Researcher: The target is an acylphosphatase from an unclassified Methanothrix, possibly just one domain of it: MRKIEIDIRGPKVVGVGSRPFLFLNAINLGIGRFFASNATDGVVVRVDGDDADIDRYVELVRSAFPDHAEVDGIEVADYEGKVMEASLFLQLLQLEMIEICTSALLRRREQEPSSP

The starting design is a 67-residue minibinder: SSYEERLDEALEAAKELKEASANGKATEEQKEDVPVMLMELMLESDGSEEHMKKLNEIMMNAMFANF

Computed backbone of the complex, before any changes:
């Protein structure tokens, strides 16, 4: 079992589907503890899993990105903190998506001509 | 359109949005329309397992375009 932090930097990393992409690749490799957050010019990923799974994940992260992503660099370091269950992280992404959907609907309804 | 027809339309639109987003071709209209359709369908859902499975699938596809 090993915990790492992966720092992915570039001009087109945020807002291009990186967090769901990184998440699915991790769970498909059997990693059960995952977190990812957007920063100003990149994404920070934290994973906790078996050493072999972590090694495979790092190789995958260095080689596979969303098609339109522009990545300048990837740094890997040991991580000492707790990494949440992957199911909880998915739940957090879904809550974020619900906020996006709610906001979109409210904006659309404010634009409807049925109001005097 | 029936609720089920609207679910299928939204799922198709979300898959198209995911594909377009992966190719850097997603339009602002696609990015706005899919979240609106998804929210309307969630609010109108009867909570059945069949509907919830499709709503979750639509959500998963939409997340790839927005994050």
């Amino acid at each position: 079992m090993r915990k790492i932090e992966i720092d992915i930097r570039g001009p087109k990393v945020v807002g291009v589907g990186s967090r769901p992409f990184l998440f699915l690749n991790a769970i498909n490799l059997g990693i059960g503890r995952f977190f990812a957050s957007n920063a100003t010019d990149g994404v920070v990923v934290r994973v906790d899993g078996d050493d072999a799974d972590i090694d495979r994940y790092v190789e995958l992260v260095r080689s596979a990105f969303p098609d339109h992503a522009e990545v300048d660099g990837i740094e890997v370091a040991d991580y000492e903190g707790k990494v949440m269950e992957a199911s909880l992280f998915l739940q957090l992404l879904q809550l974020e998506m619900i906020e996006i959907c709610t906001s979109a609907l409210l904006r659309r309804r404010e634009q409807e001509p049925s109001s005097p | 359109s029936s609720y089920e027809e609207r679910l299928d339309e939204a799922l198709e639109a979300a898959k198209e949005l995911k594909e377009a987003s992966a190719n850097g071709k997603a339009t602002e209209e696609q990015k706005e329309d899919v979240p609106v359709m998804l929210m309307e369908l969630m609010l109108e859902s009867d909570g059945s397992e069949e509907h919830m499975k499709k709503l979750n699938e639509i959500m998963m596809n939409a997340m790839f375009a927005n994050f």

Where do they meet?

Modeller: Binder helices 2 and 3 lie against the target helix running through L93 to R108. Helix 3 also reaches target P20, F21 and L24, and helix 1 touches the target loop at H68. The site is largely hydrophobic, with arginines at one end. Every structure here is computed, as is every verdict on whether binding rises, falls or holds.

Researcher: Take D33E. Binder D33, in helix 2, forms a salt bridge with target R108.

Modeller: Binding is predicted to be essentially unchanged. Glutamate keeps the bridge, so either length of acid seems to serve. The starting design remains the incumbent, the best so far.

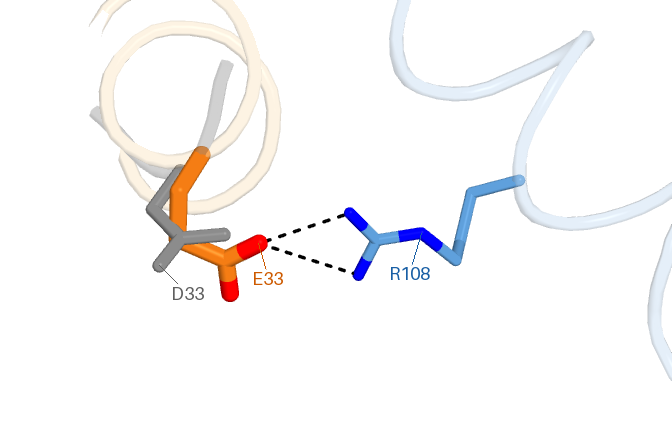
D33E beside target R108, with the old side chain gray, the new one orange and target residues blue. Dashes in these pictures mark polar contacts in a single prediction; the text counts only contacts that most of the models share.

Researcher: What about F64L? This helix 3 phenylalanine rests on target P20, F21 and L24.

Modeller: The variant is expected to be a stronger binder and becomes the incumbent. Leucine keeps those partners. Binder M60 moves from target L90 to L24, binder A22 meets target D67, and binder E40 pairs with target R109, while binder M59 loses target I98. A smaller hydrophobe probably lets the helix settle more comfortably.

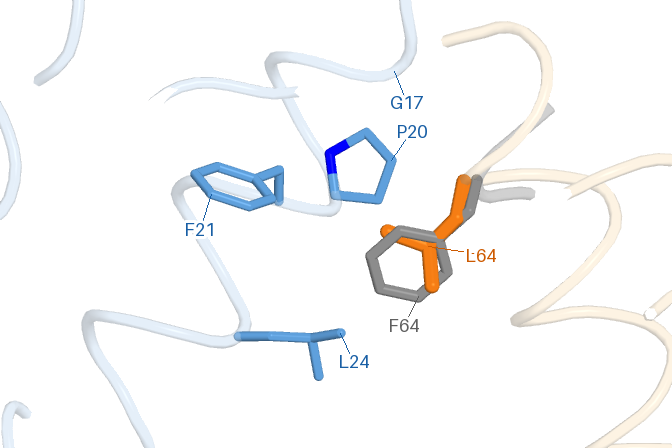
F64L with target G17, P20, F21 and L24.

Researcher: And F67H? The binder's terminal residue sits among target P20, L93, E96, M97 and I100.

Modeller: It is predicted to impair binding severely, and no reliable complex emerges. Histidine is likely too polar for this mostly greasy pocket. F67 stays.

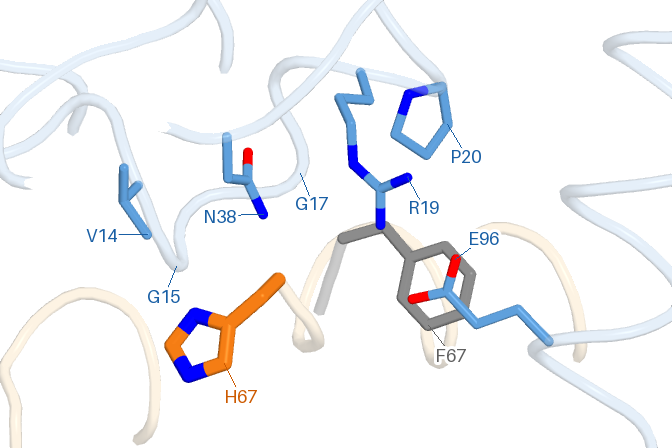
F67H near target R19, P20, N38 and E96.

Researcher: How does L64N fare, given that leucine's contact with target P20, F21 and L24?

Modeller: This should be a much weaker binder, with no dependable predicted placement, so L64 stays. Asparagine is close to leucine in size, which suggests the cost lies in burying an amide against nonpolar side chains.

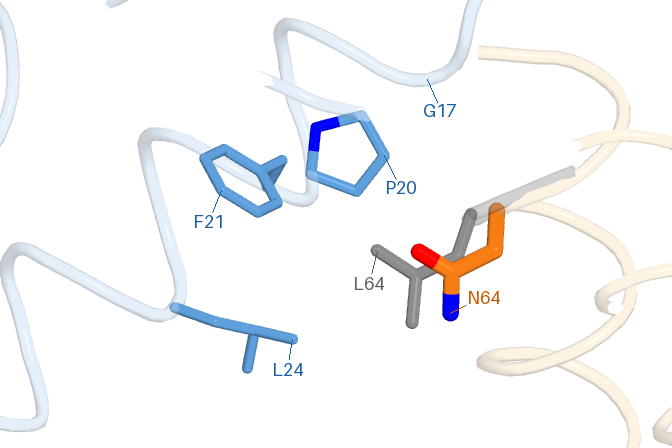
L64N overlaid on the incumbent's pose, with target P20, F21 and L24.

Researcher: Consider L43N, in helix 2. The leucine only grazes target L105.

Modeller: It is predicted to diminish binding sharply and is dropped. The docking becomes uncertain, which so slight a contact doesn't explain. Perhaps L43 supports the binder's own fold.

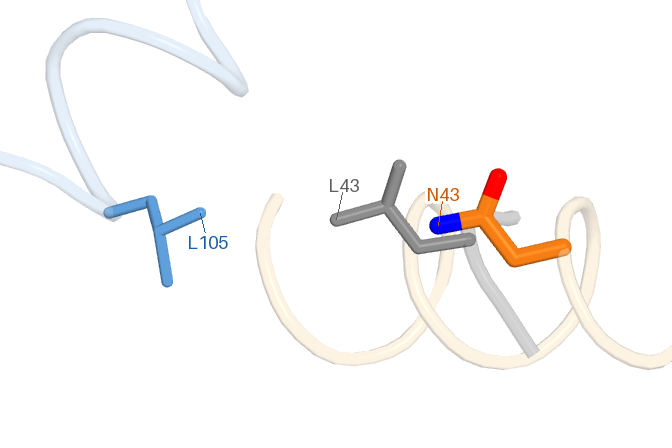
L43N beside target L105.

Researcher: Now P35F/E40W/M59F. In helix 2, P35 touches target M97 and C101, while E40 lies on target L105 and pairs with R109. M59, in helix 3, meets target Q94 and M97.

Modeller: A far weaker binder is expected, without a trustworthy pose, and the incumbent stands. The aromatics may crowd the target helix, and an acid is lost too, but the blame can't be assigned to one substitution.

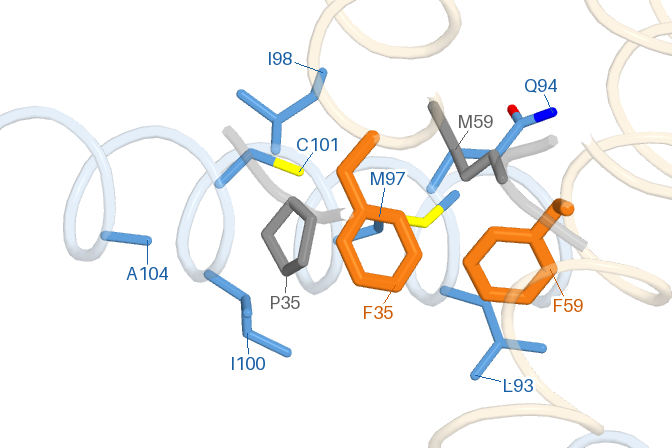
P35F and M59F along target Q94, M97, I100 and C101.

Researcher: What of A22S/G24R/E32D? A22, in helix 1, touches target D67. It and the loop residue G24 make backbone hydrogen bonds to target H68. E32, in helix 2, pairs with target R108.

Modeller: Together they are predicted to impair binding and aren't kept. S22 touches target D67 and H68, but the hydrogen bonds are gone, and R24 lands beside the like-charged target K12. D32 switches to target R107. Binder K18 gains a bridge to target D67, while binder P35, M59 and L64 lose some packing. Repulsion and lost hydrogen bonds are plausible causes, though neither is isolated.

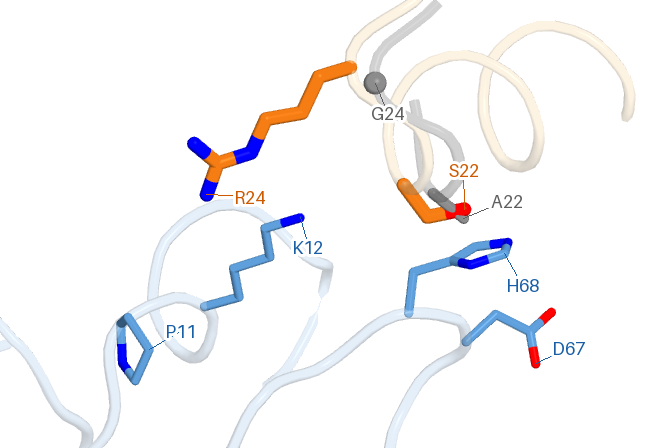
A22S and G24R near target K12, D67 and H68, with the earlier binder overlaid on the variant's pose.

Researcher: Suppose E32I comes alone, replacing that partner of target R108.

Modeller: The substitution is predicted to diminish binding greatly, leaving no credible arrangement. Isoleucine can't pair with the arginines, and its branching may suit the helix less. E32 stays.

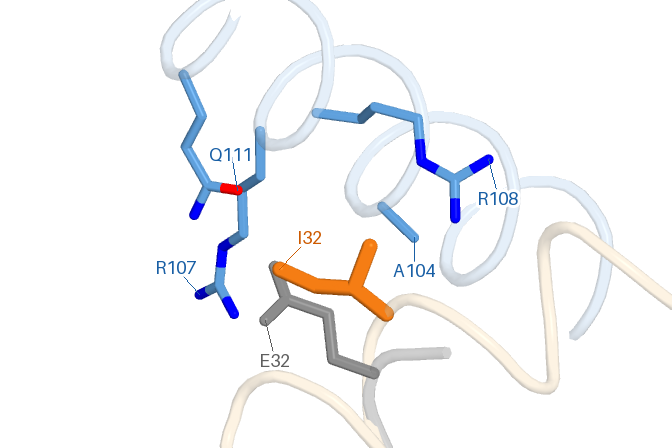
E32I near target A104, R107 and R108.

Researcher: How about F67Y, where the ring meets target P20, L93, E96, M97 and I100?

Modeller: Tyrosine is expected to give a much weaker binder, with no settled pose, and isn't adopted. Only a hydroxyl is added, so the pocket apparently lacks room or a partner for it.

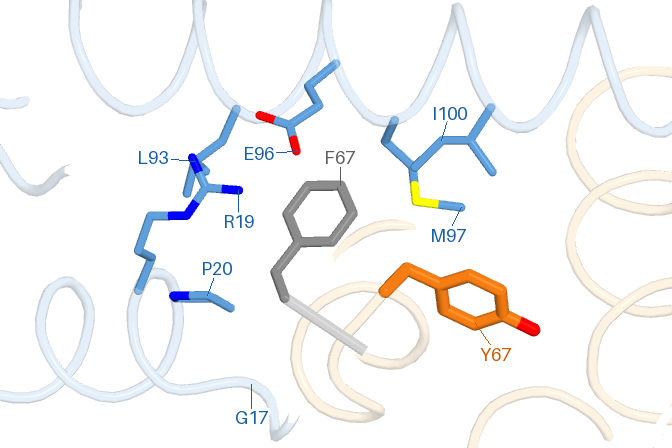
F67Y overlaid on the incumbent's pose, with target P20, L93, E96, M97 and I100.

Researcher: Then P35V, at the proline touching target M97 and C101?

Modeller: It is predicted to impair binding heavily, and the binder's position becomes unclear. Valine's branched side chain may fit poorly where the helices come close. The incumbent is retained.

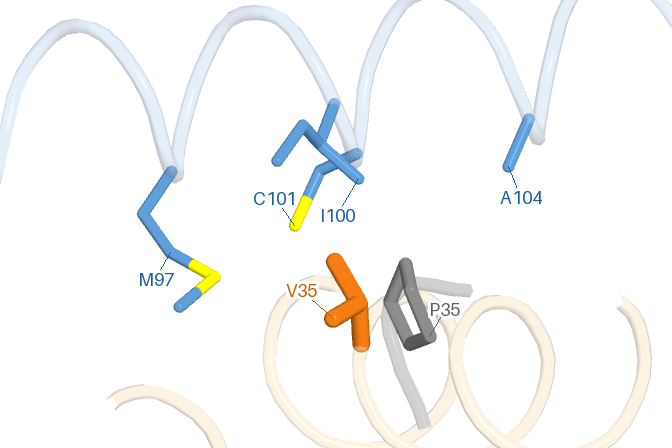
P35V facing target M97, I100, C101 and A104.

Researcher: What does F67N do to the terminal contact with target P20, L93, E96, M97 and I100?

Modeller: A far weaker binder is expected, lacking a convincing complex, so F67 remains. As with histidine and tyrosine, the likely trouble is a polar group in a mostly nonpolar pocket.

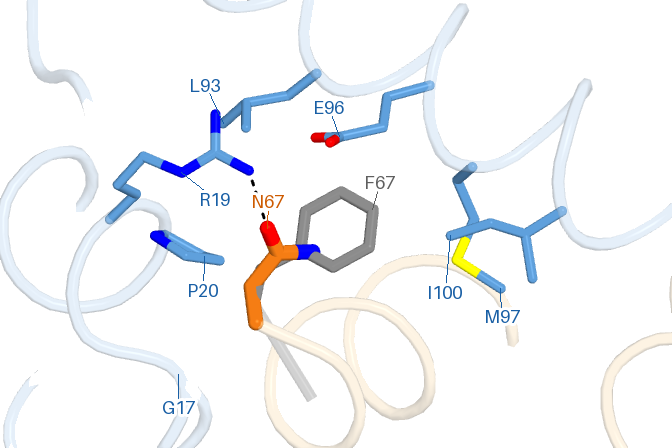
F67N among target P20, L93, E96, M97 and I100.

Researcher: Take E40D. The glutamate lies against target L105 and bridges to R109.

Modeller: This is predicted to diminish binding drastically, with no reliable docking, and E40 stays. The charge is the same, so the loss probably reflects aspartate's shorter reach or its poorer fit in a helix.

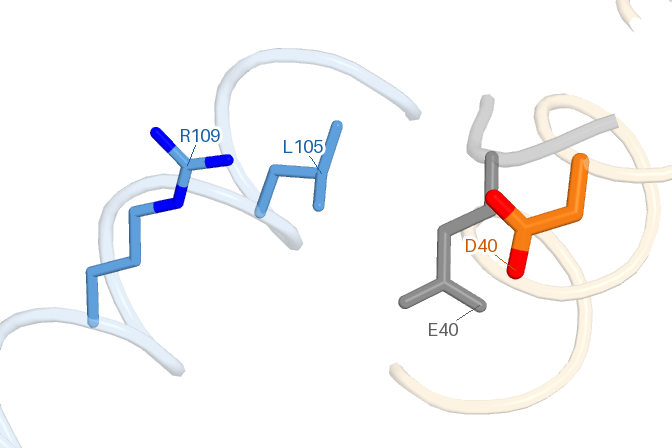
E40D beside target L105 and R109.

Researcher: And V36I? This helix 2 valine nestles among target A104, L105 and R108.

Modeller: The variant is expected to be a much weaker binder and is set aside. No dependable pose is found. An extra carbon may be more than this snug spot can hold.

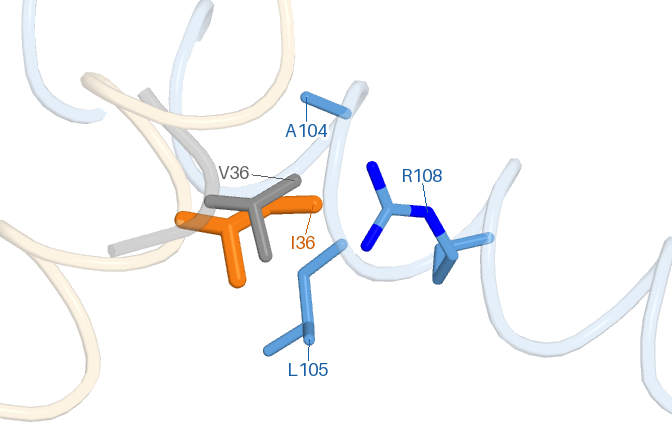
V36I among target A104, L105 and R108.

Researcher: Consider L38F/N56V/L64A. L38, in helix 2, touches target C101. In helix 3, N56 brushes target Q94, and L64 covers target P20, F21 and L24.

Modeller: Predicted binding is about level, so the incumbent stays. The binder shifts: F38 meets target M97, V56 meets target F23 and L24, and A64 meets target V16. Binder A22 and D33 lose their contacts, while binder K18, E19 and E32 engage target D67, H68 and L105, respectively. The new contacts may offset the lost ones, so this doesn't show that L64A alone is harmless.

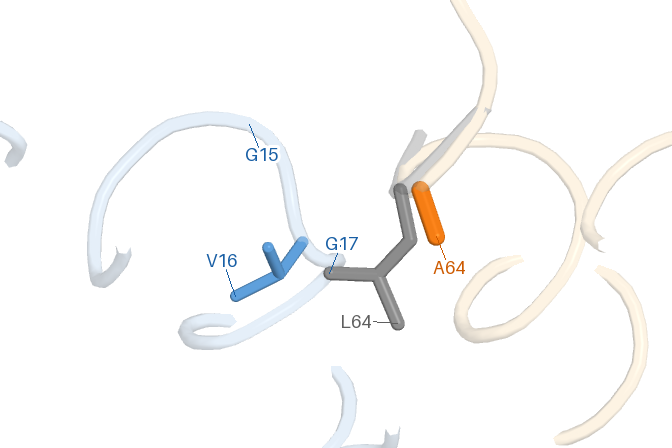
L64A near target G15, V16 and G17, with the earlier binder overlaid on the variant's pose.

Researcher: What about A62Y, in helix 3, where alanine touches target M97?

Modeller: It is predicted to boost binding, and this variant becomes the incumbent. Tyrosine keeps target M97 and reaches I100. The added hydrophobic coverage probably outweighs the contacts that binder P35, M39 and M59 lose with target M97, T102 and Q94, respectively.

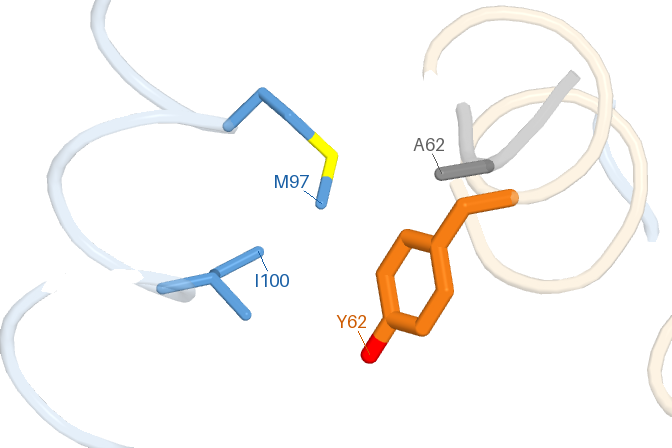
A62Y against target M97 and I100.

Researcher: Now P35A/N66I/F67L. P35 currently touches target I100 and C101, and N66, in helix 3, skims target G15 and G17. F67 contacts target R19, P20, L93, E96, M97 and I100, with a backbone hydrogen bond to target N38.

Modeller: The combination is expected to be a stronger binder, and the whole set carries forward. A35 keeps target C101, while I66 only brushes target G15 to G17. L67 lies on target P20, L93 and E96, its backbone now bonding to R19. Binder Y62 trades target I100 for C101, binder M39 regains target T102, and binder L38 loosens from C101. Smaller nonpolar residues at 35 and 67 may allow a better fit, but no substitution earns the credit alone.

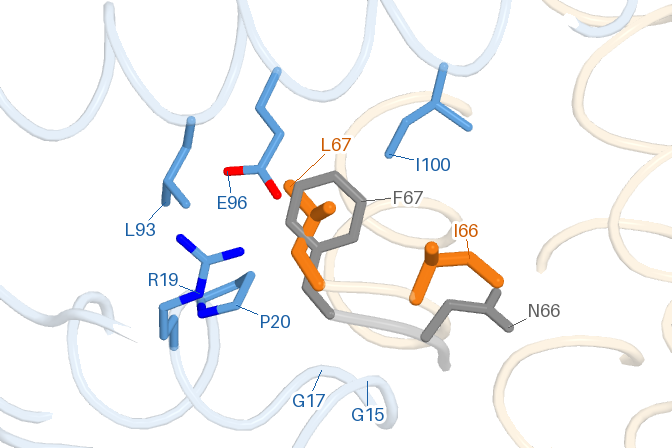
F67L and N66I near target G15, G17, R19, P20, L93 and E96.

Researcher: How does A22P fare? That alanine now has only glancing contact with target D67 and H68.

Modeller: No real change in binding is predicted, and A22 stays. Proline just skims target K12, V16 and H68, so this edge seems to contribute little in the present pose.

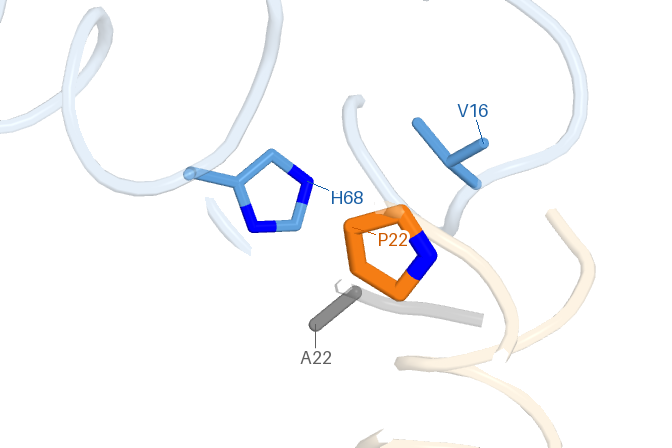
A22P near target V16 and H68.

Researcher: And Y62M, with the tyrosine lying on target M97 and C101?

Modeller: Binding is expected to hold steady, and Y62 is retained. Methionine keeps target M97, while binder L38, M59 and I66 pick up target C101, Q94 and M97, respectively. A sizeable hydrophobic side chain appears sufficient, with or without a ring.

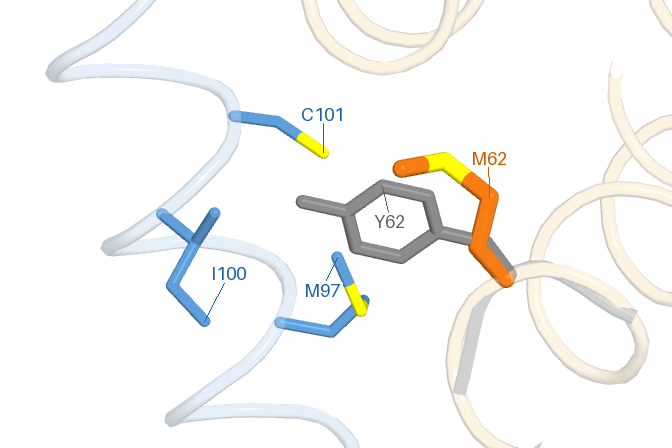
Y62M near target M97, I100 and C101.

Researcher: What about S21D/L38A/I66E? S21, in helix 1, lightly touches target G15 and V16. L38 grazes target M97 and C101, and I66 skims target G15 to G17.

Modeller: These are predicted to impair binding profoundly, leaving no credible complex, so the incumbent stands. Such light contacts explain little. Acids beside the target's uncharged loop could be costly, or L38A could weaken the binder's core, but the effects can't be separated.

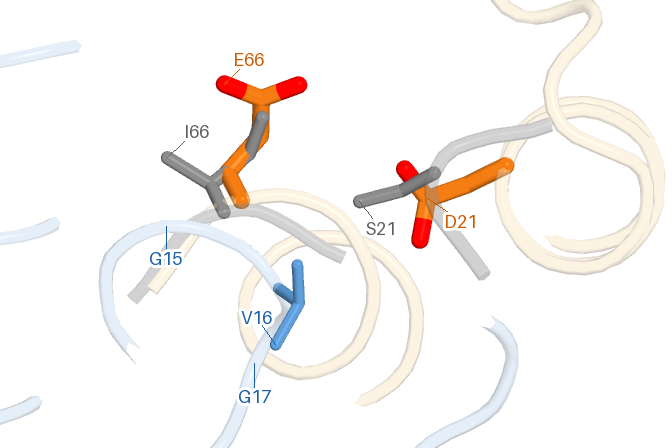
I66E and S21D beside target G15, V16 and G17.

Researcher: Which design is best overall?

Modeller: The one carrying P35A/A62Y/F64L/N66I/F67L. It is expected to be a far stronger binder than the start, and its interface is modelled with confidence. Its sequence is: SSYEERLDEALEAAKELKEASANGKATEEQKEDVAVMLMELMLESDGSEEHMKKLNEIMMNYMLAIL

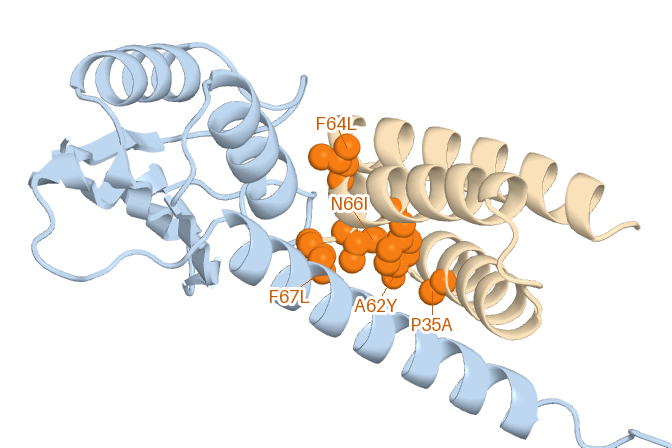
The final complex, with the target pale blue, the binder pale orange and side chains that differ from the start as orange spheres.

Researcher: So what does this target want from a binder?

Modeller: The predictions favor a closely fitted hydrophobic face with acids at one end. In binder helix 2, that means valine at 36 against target A104 and L105, with a compact residue at 35 and the unvaried M39 over target C101. In helix 3, they favor tyrosine or methionine at 62 over target M97, and leucine at 64 against target P20, F21 and L24, supported by binder M59, M60 and M63. Binder position 67 suits a nonpolar side chain, leucine in the best combination.

They also favor acids at binder 32 and 33, facing target R107 and R108, along with glutamate at 40 and leucine at 43. They argue against polar side chains at 64 and 67, valine at 35, isoleucine at 32 or 36, aspartate at 40 and asparagine at 43. More tentatively, they discourage a positive charge beside target K12.